# Mutating a nanobody against a RelE/ParE family toxin

The target is a type II toxin-antitoxin system RelE/ParE family toxin from Pseudomonadota.

Target sequence: MLYNQAMKGITPIHWIGSAKEELLDFPRDAIKSAGYQLHRLQTGNEPMDWKLLNNLGKGITGVFEIRIWEDKSTFRIAAVTKTTDVVTVLHCWHKKTQKIAKHNIDMIVTRYKEAKDN

Starting nanobody, numbered sequentially along its chain: QVQLQESGGGLVQPGGSLRLSCAASGSDDDIWYEGWYRQPPGKQREWVATISSTGDTFYADSVKGRFAISRDNAKNTVYLQMNDLKPEDTAVYYCNAYLVDDPSWGQGTQVTVSS

A model of the two together, with the target as the first chain:
Amino acid sequence: MLYNQAMKGITPIHWIGSAKEELLDFPRDAIKSAGYQLHRLQTGNEPMDWKLLNNLGKGITGVFEIRIWEDKSTFRIAAVTKTTDVVTVLHCWHKKTQKIAKHNIDMIVTRYKEAKDN
Amino acid sequence: QVQLQESGGGLVQPGGSLRLSCAASGSDDDIWYEGWYRQPPGKQREWVATISSTGDTFYADSVKGRFAISRDNAKNTVYLQMNDLKPEDTAVYYCNAYLVDDPSWGQGTQVTVSS
């Protein structure tokens, strides 16, 4: 959606599938916190709380999760930055368990491949 | 709907200062960033500075140390204080605000730095 309006000095976001709608489903304060973390990526900084996601399958590298803590709940954004040219957001979800549920992993993998093939 | 109105542009000599203002009207409950961008003659629009709803600030390398972005919540206005201006700062300056679905943009104010 916003990917096609590149401006110098700020990296655009490429939302895969319904990832933007997933983010906008977060509580208001979580959306604001997510926006801050994404803006840090867009301006060449690291998010304040993130972790590399390993073991997503063969050929899947560079995927990380941004961790959002709001109202005793945690939310996650899975993203990949292949270059400084685009911040690709793959999936956003409300984390309800200590481990990432399989359906979220499957969504991340599917959208990673979708982003690579297009 | 947020409406943005810039002011404060003008002609200034190198080394001078200007303060740009961006007054916002309408609902801004969904805004999480306000910022300044500029479009130099014949070039694409480029990011200058951003301020978050919690007051965190970000600057492009080319203006860091010379420009300062700030927000007056009582006036619903964002400022860009520009010091030590250089000819390469000549541009139309735009403010924007990120809303839930789309950024809102002002119409722009011209800054010209010329000896």
């Amino acid at each position: 959606m916003l990917y096609n309006q590149a401006m110098k000095g700020i990296t655009p976001i490429h939302w895969i599938g319904s990832a933007k709608e997933e983010l906008l489903d977060f509580p208001r304060d979580a959306i604001k916190s997510a926006g801050y973390q994404l803006h840090r990526l867009q301006t060449g900084n690291e998010p304040m709380d993130w972790k590399l996601l390993n073991n997503l399958g063969k050929g899947i590298t560079g995927v990380f999760e941004i961790r959002i803590w709001e109202d005793k709940s945690t939310f996650r954004i899975a993203a990949v930055t292949k270059t400084t040219d685009v911040v690709t957001v793959l999936h956003c979800w409300h984390k309800k368990t200590q481990k990432i549920a399989k359906h979220n992993i499957d969504m991340i993998v599917t959208r990673y491949k979708e982003a690579k093939d297009n | 709907q947020v409406q943005l109105q810039e002011s404060g542009g003008g002609l200034v000599q190198p080394g001078g200062s200007l303060r740009l203002s961006c007054a916002a009207s309408g609902s801004d409950d969904d805004i999480w960033y306000e910022g300044w961008y500029r479009q130099p003659p014949g070039k694409q629009r480029e990011w200058v500075a951003t301020i978050s709803s919690t007051g965190d600030t970000f600057y492009a390398d080319s203006v860091k140390g010379r420009f300062a972005i700030s927000r007056d919540n009582a006036k619903n206005t964002v400022y860009l204080q520009m010091n030590d201006l250089k000819p390469e700062d000549t541009a139309v300056y735009y403010c924007n605000a990120y809303l839930v679905d789309d950024p809102s943009w002002g119409q722009g104010t011209q800054v010209t730095v010329s000896s």

Every structure and change in binding described here is a computed prediction, not a measurement.

1. Binder T50, in CDR2, rests against target H39 and hydrogen-bonds to it, while D29, in CDR1, has no lasting contact. What happens to binding in the variant with D29G and T50L? Prediction: It likely goes down sharply. No reliable binding pose emerges. Leucine cannot make threonine's hydrogen bond and glycine may loosen CDR1, so either mutation could be responsible.

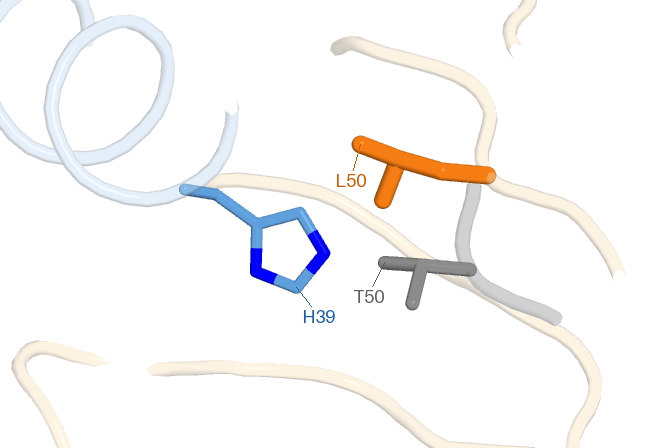
T50L beside target H39, with the old side chain gray, the new one orange and the target blue. Here and below, any dashes link polar atoms that lie close in one sampled model; the text follows the consensus of the predictions, so the two can differ.

2. Binder Y33, in CDR1, lies against target Y36 and H39, and V100, in CDR3, touches target L24. Is complex formation favoured or disfavoured by Y33I and V100F together with D29E and T50K? Prediction: Strongly disfavoured. The binder cannot be placed with confidence. Replacing two partners of target H39 is a plausible cause, though no mutation is isolated.

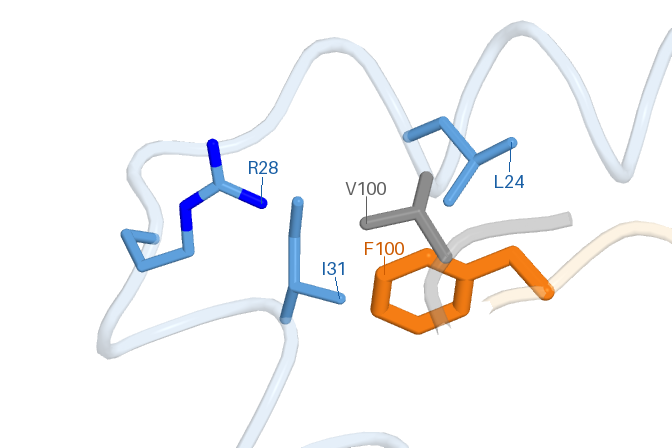
V100F overlaid on the earlier pose, with target L24, R28 and I31.

3. Binder D56, in CDR2, joins Y33 against target Y36, while D101, in CDR3, grazes target K20. Would Y33H, T50N, D56W and D101Q leave the nanobody binding any differently from the starting design? Prediction: Yes, far more weakly. There is no dependable pose to interpret, but three mutations face the target's Y36 and H39 patch and may jointly spoil the fit.

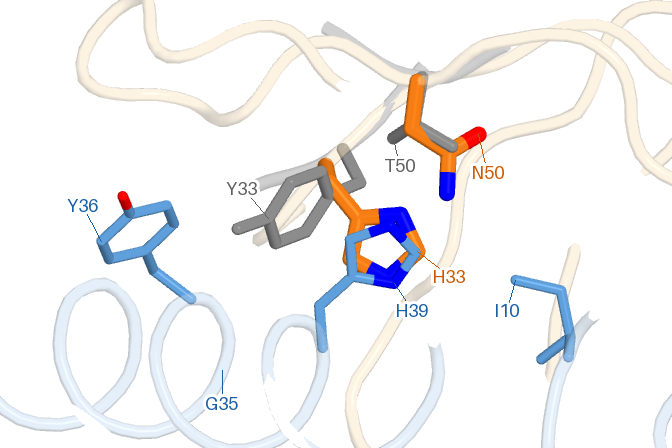
Y33H and T50N with target I10, G35, Y36 and H39.

4. Binder P103, in CDR3, makes no consistent contact. What is the effect of P103Y on binding? Prediction: Positive. The tyrosine settles against M7 in a target loop. Binder Y37, T50 and F58 also gain contacts with target I10, Y36 and N45, respectively. An aromatic ring suits methionine's flexible, nonpolar side chain and probably helps bury it. P103Y is carried forward.

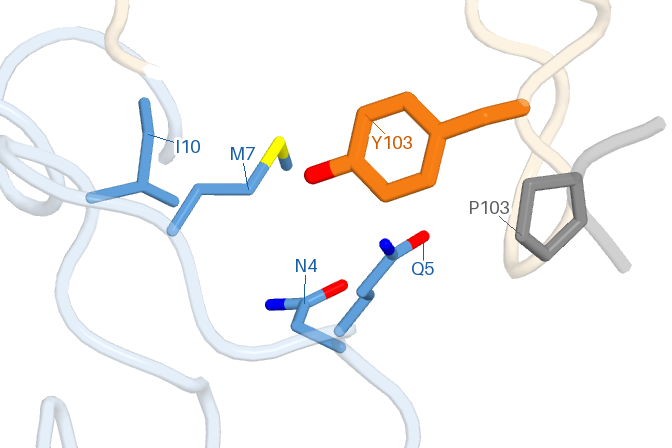
P103Y with target N4, Q5, M7 and I10.

5. The neighbouring binder residue, D102, has no regular partner on the target. Is D102R harmful or helpful? Prediction: Very harmful, apparently. Arginine finds no partner either. Binder W32 trades target K32 for L23, and binder T50 and F58 lose target Y36 and N45, respectively. The charge reversal may act indirectly, but the contacts do not explain so large a drop.

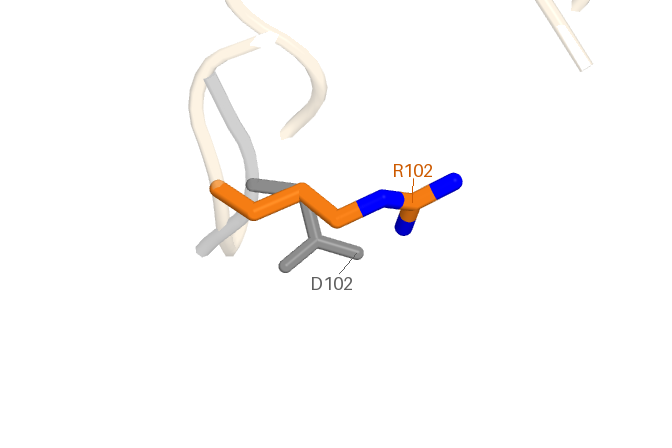
D102R with the earlier binder overlaid on the new pose and no target residue near enough to draw.

6. In the best design so far, D56 touches target Y36 and M48, and D101 forms a salt bridge with target K20. Is the variant with D56L and D101M a stronger or weaker binder? Prediction: Much weaker. No convincing pose is found. Methionine cannot keep the salt bridge, which may matter in this design, but the two mutations cannot be separated.

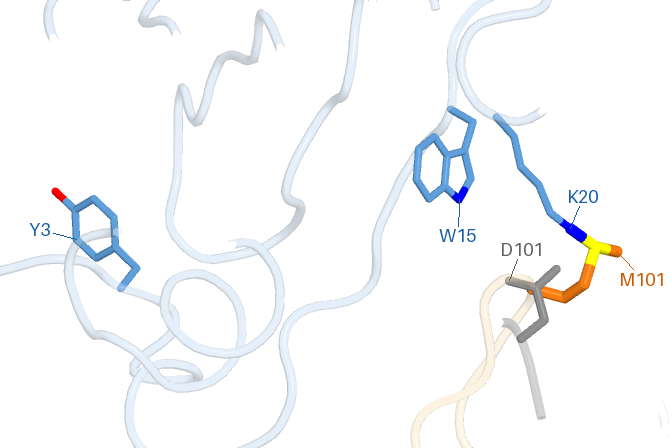
D101M with target Y3, W15 and K20.

7. Binder D101 still pairs with target K20. What happens to binding in the variant with D101L alone? Prediction: It likely goes down a long way. Leucine only brushes target K20 and L24. Binder Y33 loses target Y36, and E46 loses its salt bridge to target K8, although W32 and V100 pick up contacts. In this setting, leucine seems to give up a charge pair without seating well enough to compensate.

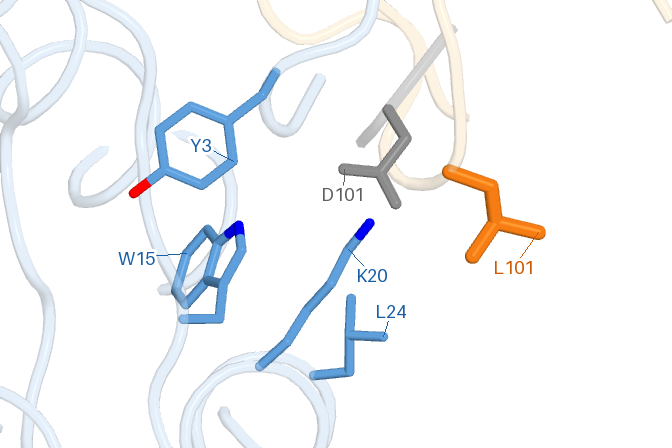
D101L with target Y3, W15, K20 and L24.

8. Binder F58, in CDR2, spans target Y36, H39, R40, T43 and N45, while T50 touches target Y36 and hydrogen-bonds to H39. Is complex formation favoured or disfavoured by T50L with F58I? Prediction: Disfavoured. L50 meets target H39 and T43, and I58 keeps only N45. Binder Y37 now hydrogen-bonds to target H39, but framework R45 and W47 lose their backbone bonds to target K8. The bulkier residue at 50 may be nudging the binder out of place.

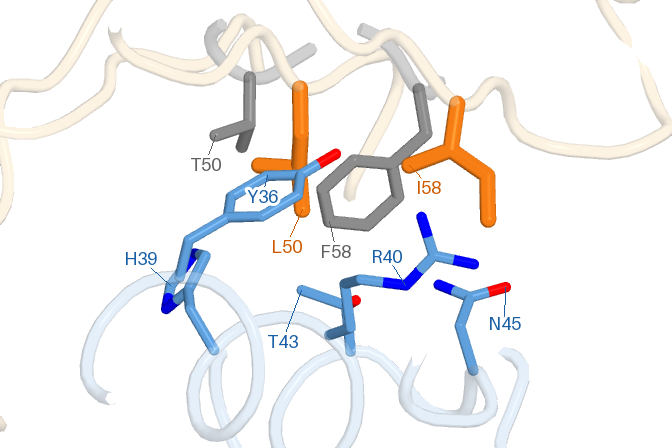
F58I and T50L with target Y36, H39, R40, T43 and N45.

9. Binder Y33 covers target G35, Y36 and H39, S52 touches target Y36, S53 skims target K32, and D101 pairs with target K20. Would Y33F, S52T, S53L and D101E make the nanobody bind any differently from the best design so far? Prediction: Yes, much more weakly. F33 and T52 keep their partners, but L53 has none and E101 merely grazes target L2 and L24. The pose shifts, and CDR2 loses contacts with target Y36 and N45. The missing salt bridge may contribute.

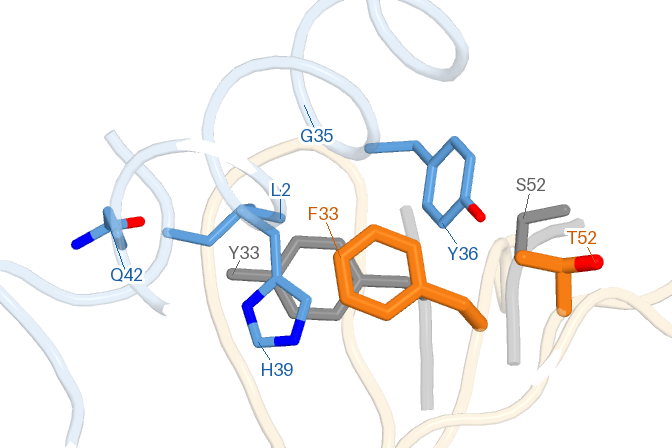
Y33F and S52T with target L2, G35, Y36, H39 and Q42.

10. The ring of binder F58 lies along the target surface from Y36 to N45. What is the effect of F58W on binding? Prediction: Negative. Tryptophan retains only target R40, and binder T50 and D56 both lose target Y36. The double ring is probably too large to fit without displacing its neighbours.

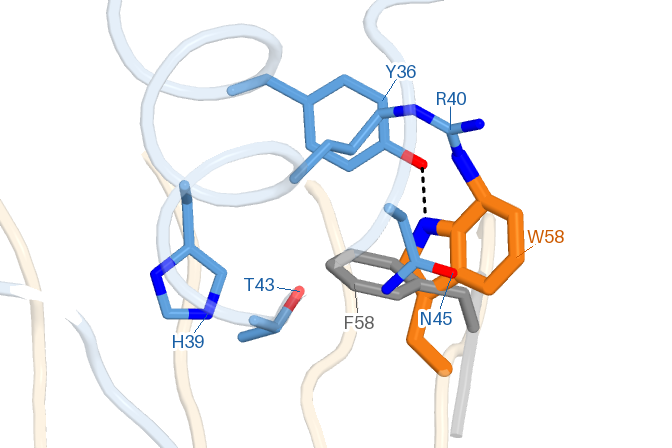
F58W with target Y36, H39, R40, T43 and N45.

11. Binder T54, in CDR2, has no stable contact, whereas F58 covers that same broad patch. Is T54I with F58I harmful or helpful? Prediction: Helpful, apparently. I58 sits against target R40, T43 and N45, and I54 stays free. Binder D56 gains a hydrogen bond to target Y36 and a salt bridge with R40. A smaller residue at 58 may let CDR2 settle better, though T54I could contribute. Both are carried forward, and the result points toward T50L as the liability in variant 8.

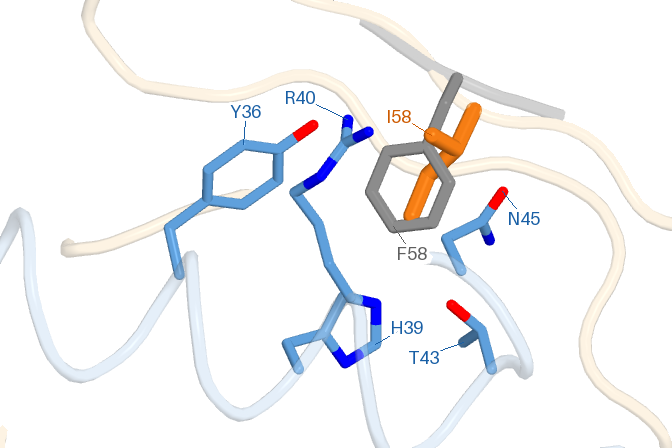
F58I with target Y36, H39, R40, T43 and N45.

12. Binder Y103 touches target M1 and M7, while D28, L99 and D102 have no persistent contacts. Is the variant with D28V, L99T, D102V and Y103N a stronger or weaker binder than the best design so far? Prediction: Neither, about on par with it. None of the new residues engages the target. Either the tyrosine is dispensable here or the other mutations offset its loss. The set is not kept.

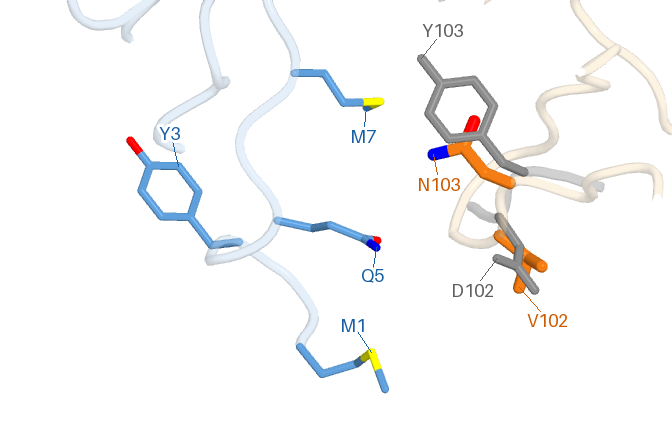
Y103N and D102V with target M1, Y3, Q5 and M7.

13. Binder D56 hydrogen-bonds to target Y36, pairs with R40 and touches M48, while binder T57 just reaches Y36. What happens to binding in the variant with D56Y and T57N? Prediction: It likely goes down. Y56 makes backbone hydrogen bonds with target Y36 and R40, and N57 has no partner. Binder I54 and Y103 gain contacts, but Y33 loses target G35 and T50 loses target Y36. Tyrosine's bulk may disturb the fit along this helix, though T57N could share the blame.

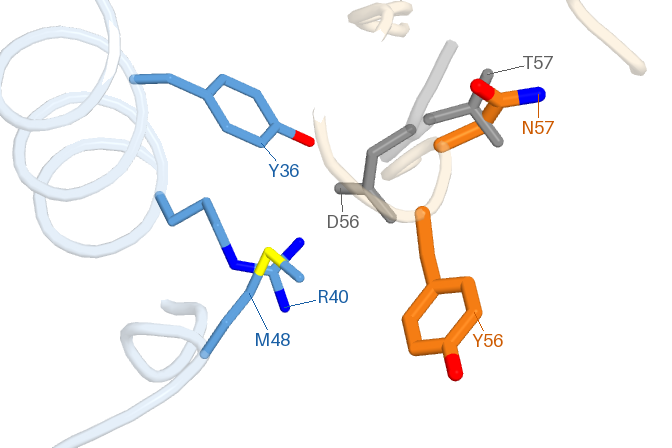
D56Y and T57N with target Y36, R40 and M48.

14. Binder D101 holds its salt bridge with target K20, while D28, V100 and D102 lack steady partners. Is complex formation favoured or disfavoured by D28I, V100N, D101L and D102R together? Prediction: Favoured. L101 now nestles against target K20 and L24, and the other new residues stay off the target. Nonpolar contact with leucine and the lysine stem plausibly replaces the charge pair. D101L and D102R each fare very badly alone in an earlier background, so their effects appear to depend on the surrounding sequence, in a way the contacts do not explain. All four are carried forward.

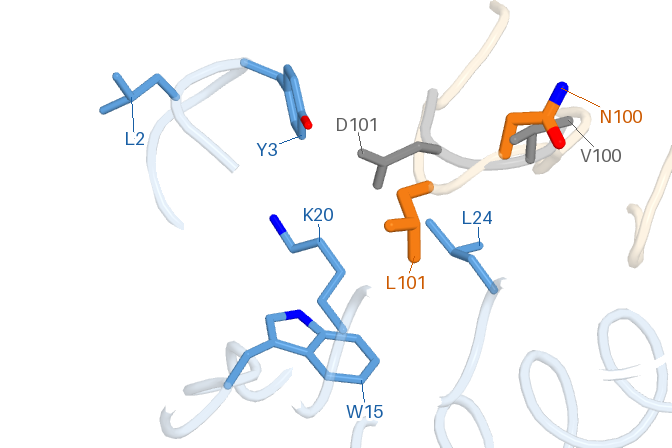
D101L and V100N with target L2, Y3, W15, K20 and L24.

15. Binder I58 contacts target R40, T43 and N45. Would I58L leave the nanobody binding any differently from the best design so far? Prediction: No, essentially no differently. Leucine exchanges target T43 for Y36, which binder T50 stops touching. These similarly sized nonpolar side chains seem to fill the site equally well. I58 stays.

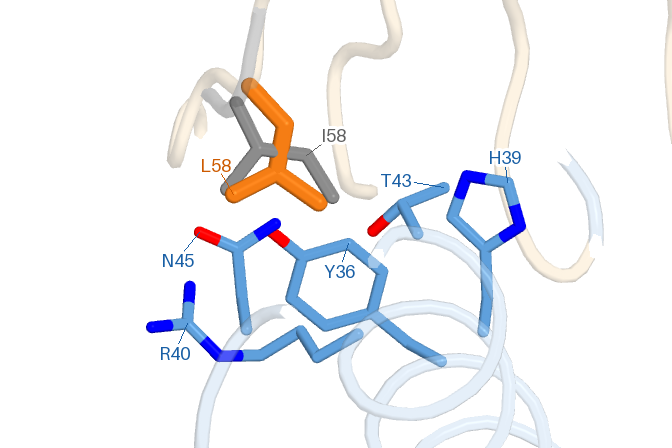
I58L with target Y36, H39, R40, T43 and N45.

16. Binder Y33 lies over target G35, Y36 and H39 and hydrogen-bonds to H39, while D56 now simply rests against target Y36 and M48. What is the effect of Y33F with D56N on binding? Prediction: Neutral. Both replacements touch the same residues, suggesting that neither the hydroxyl at 33 nor the charge at 56 is essential here. Neither mutation is kept.

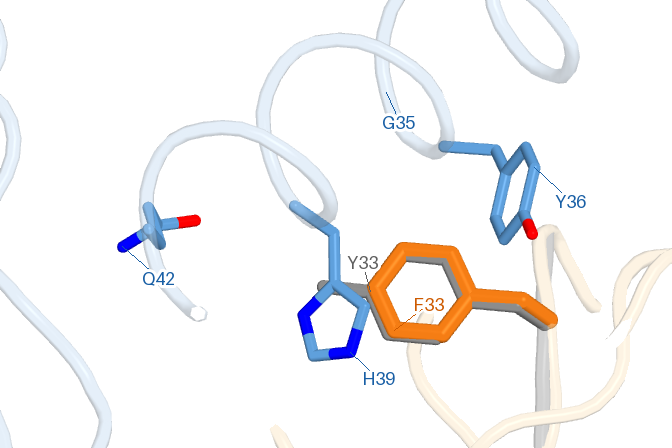
Y33F with target G35, Y36, H39 and Q42.

17. Binder Y33 and D56 both lean on target Y36, with Y33 also covering G35 and H39. Is Y33S with D56L harmful or helpful? Prediction: Severely harmful, apparently. L56 still touches target Y36 and M48, but S33 loses hold of the target. Binder Q44, R45 and T50 also lose contacts with target A6, M7 and Y36, respectively. The gap left by the ring is the likelier cause, although D56L is not tested alone.

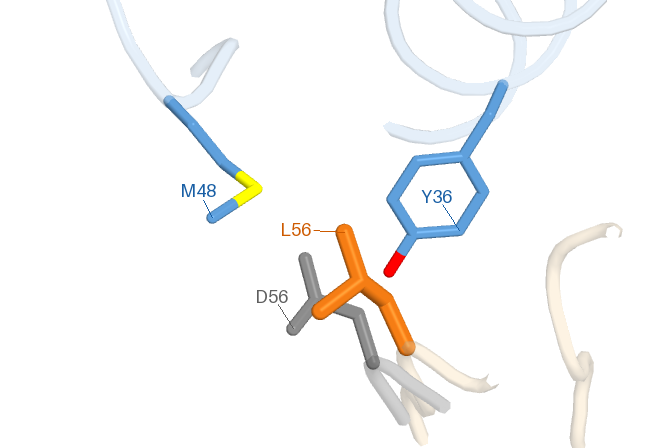
D56L with target Y36 and M48.

18. Binder Y33 offers a ring to target G35, Y36 and H39, plus a hydrogen bond to H39. Is the Y33M variant a stronger or weaker binder than the best design so far? Prediction: Neither, roughly level with it. Methionine still reaches target Y36 and H39, so sufficient nonpolar reach seems to matter more than aromaticity. Y33 stays.

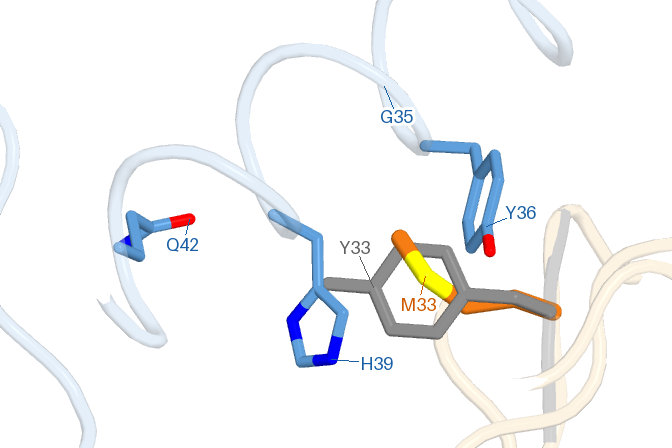
Y33M with target G35, Y36, H39 and Q42.

19. Binder D56 sits against target Y36 and M48. What happens to binding in the D56H variant? Prediction: It likely stays put. Histidine preserves both contacts, consistent with a site that accepts various polar side chains of moderate size. D56 is retained.

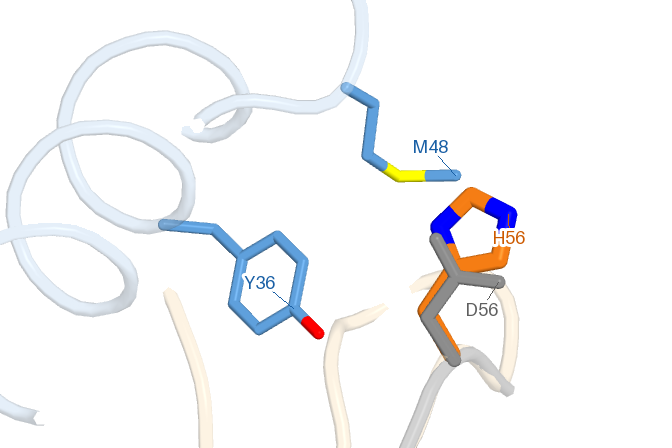
D56H with target Y36 and M48.

The best design overall is variant 14, carrying D28I, T54I, F58I, V100N, D101L, D102R and P103Y. Its interface is modelled with confidence, and it is predicted to bind far better than the starting nanobody.

Final sequence: QVQLQESGGGLVQPGGSLRLSCAASGSIDDIWYEGWYRQPPGKQREWVATISSIGDTIYADSVKGRFAISRDNAKNTVYLQMNDLKPEDTAVYYCNAYLNLRYSWGQGTQVTVSS

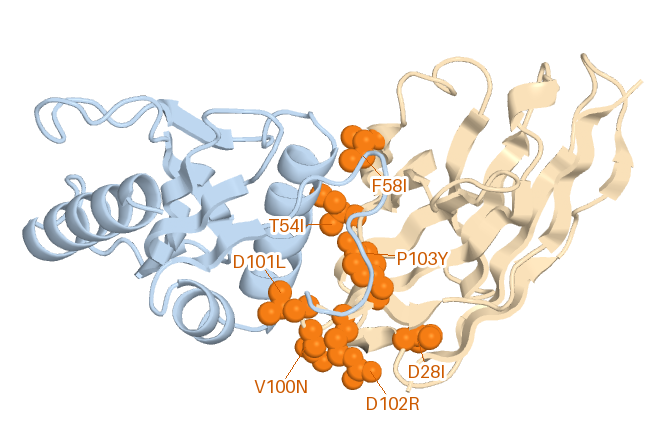
The final complex, with the target pale blue, the binder pale orange and side chains that differ from the start as orange spheres.

The predictions favour a binder that closely covers the target helix bearing G35, Y36, H39 and R40. Binder position 33 does best with a long or aromatic side chain: tyrosine, phenylalanine or methionine. Position 50 appears to suit threonine, which is small and hydrogen-bonds to target H39; every variant replacing it fares worse, though always with other mutations present. Position 56 accepts aspartate, asparagine or histidine, and position 58 suits isoleucine or leucine.

Around that centre, the favoured design keeps binder D30 paired with target R28, and W32 against target L24, I31, K32 and G35. Framework R45 and W47 bond to the backbone of target K8, while binder Y37, R45, Y103 and W105 surround target M7. Position 101 can meet target K20 with aspartate or, in the company of the other final mutations, with leucine.

The predictions argue against tryptophan at binder position 58 and, less directly, against serine at 33, bulk at 50 and large aromatic rings at 56. They also caution against assuming that a CDR3 mutation will behave alike alone and in combination.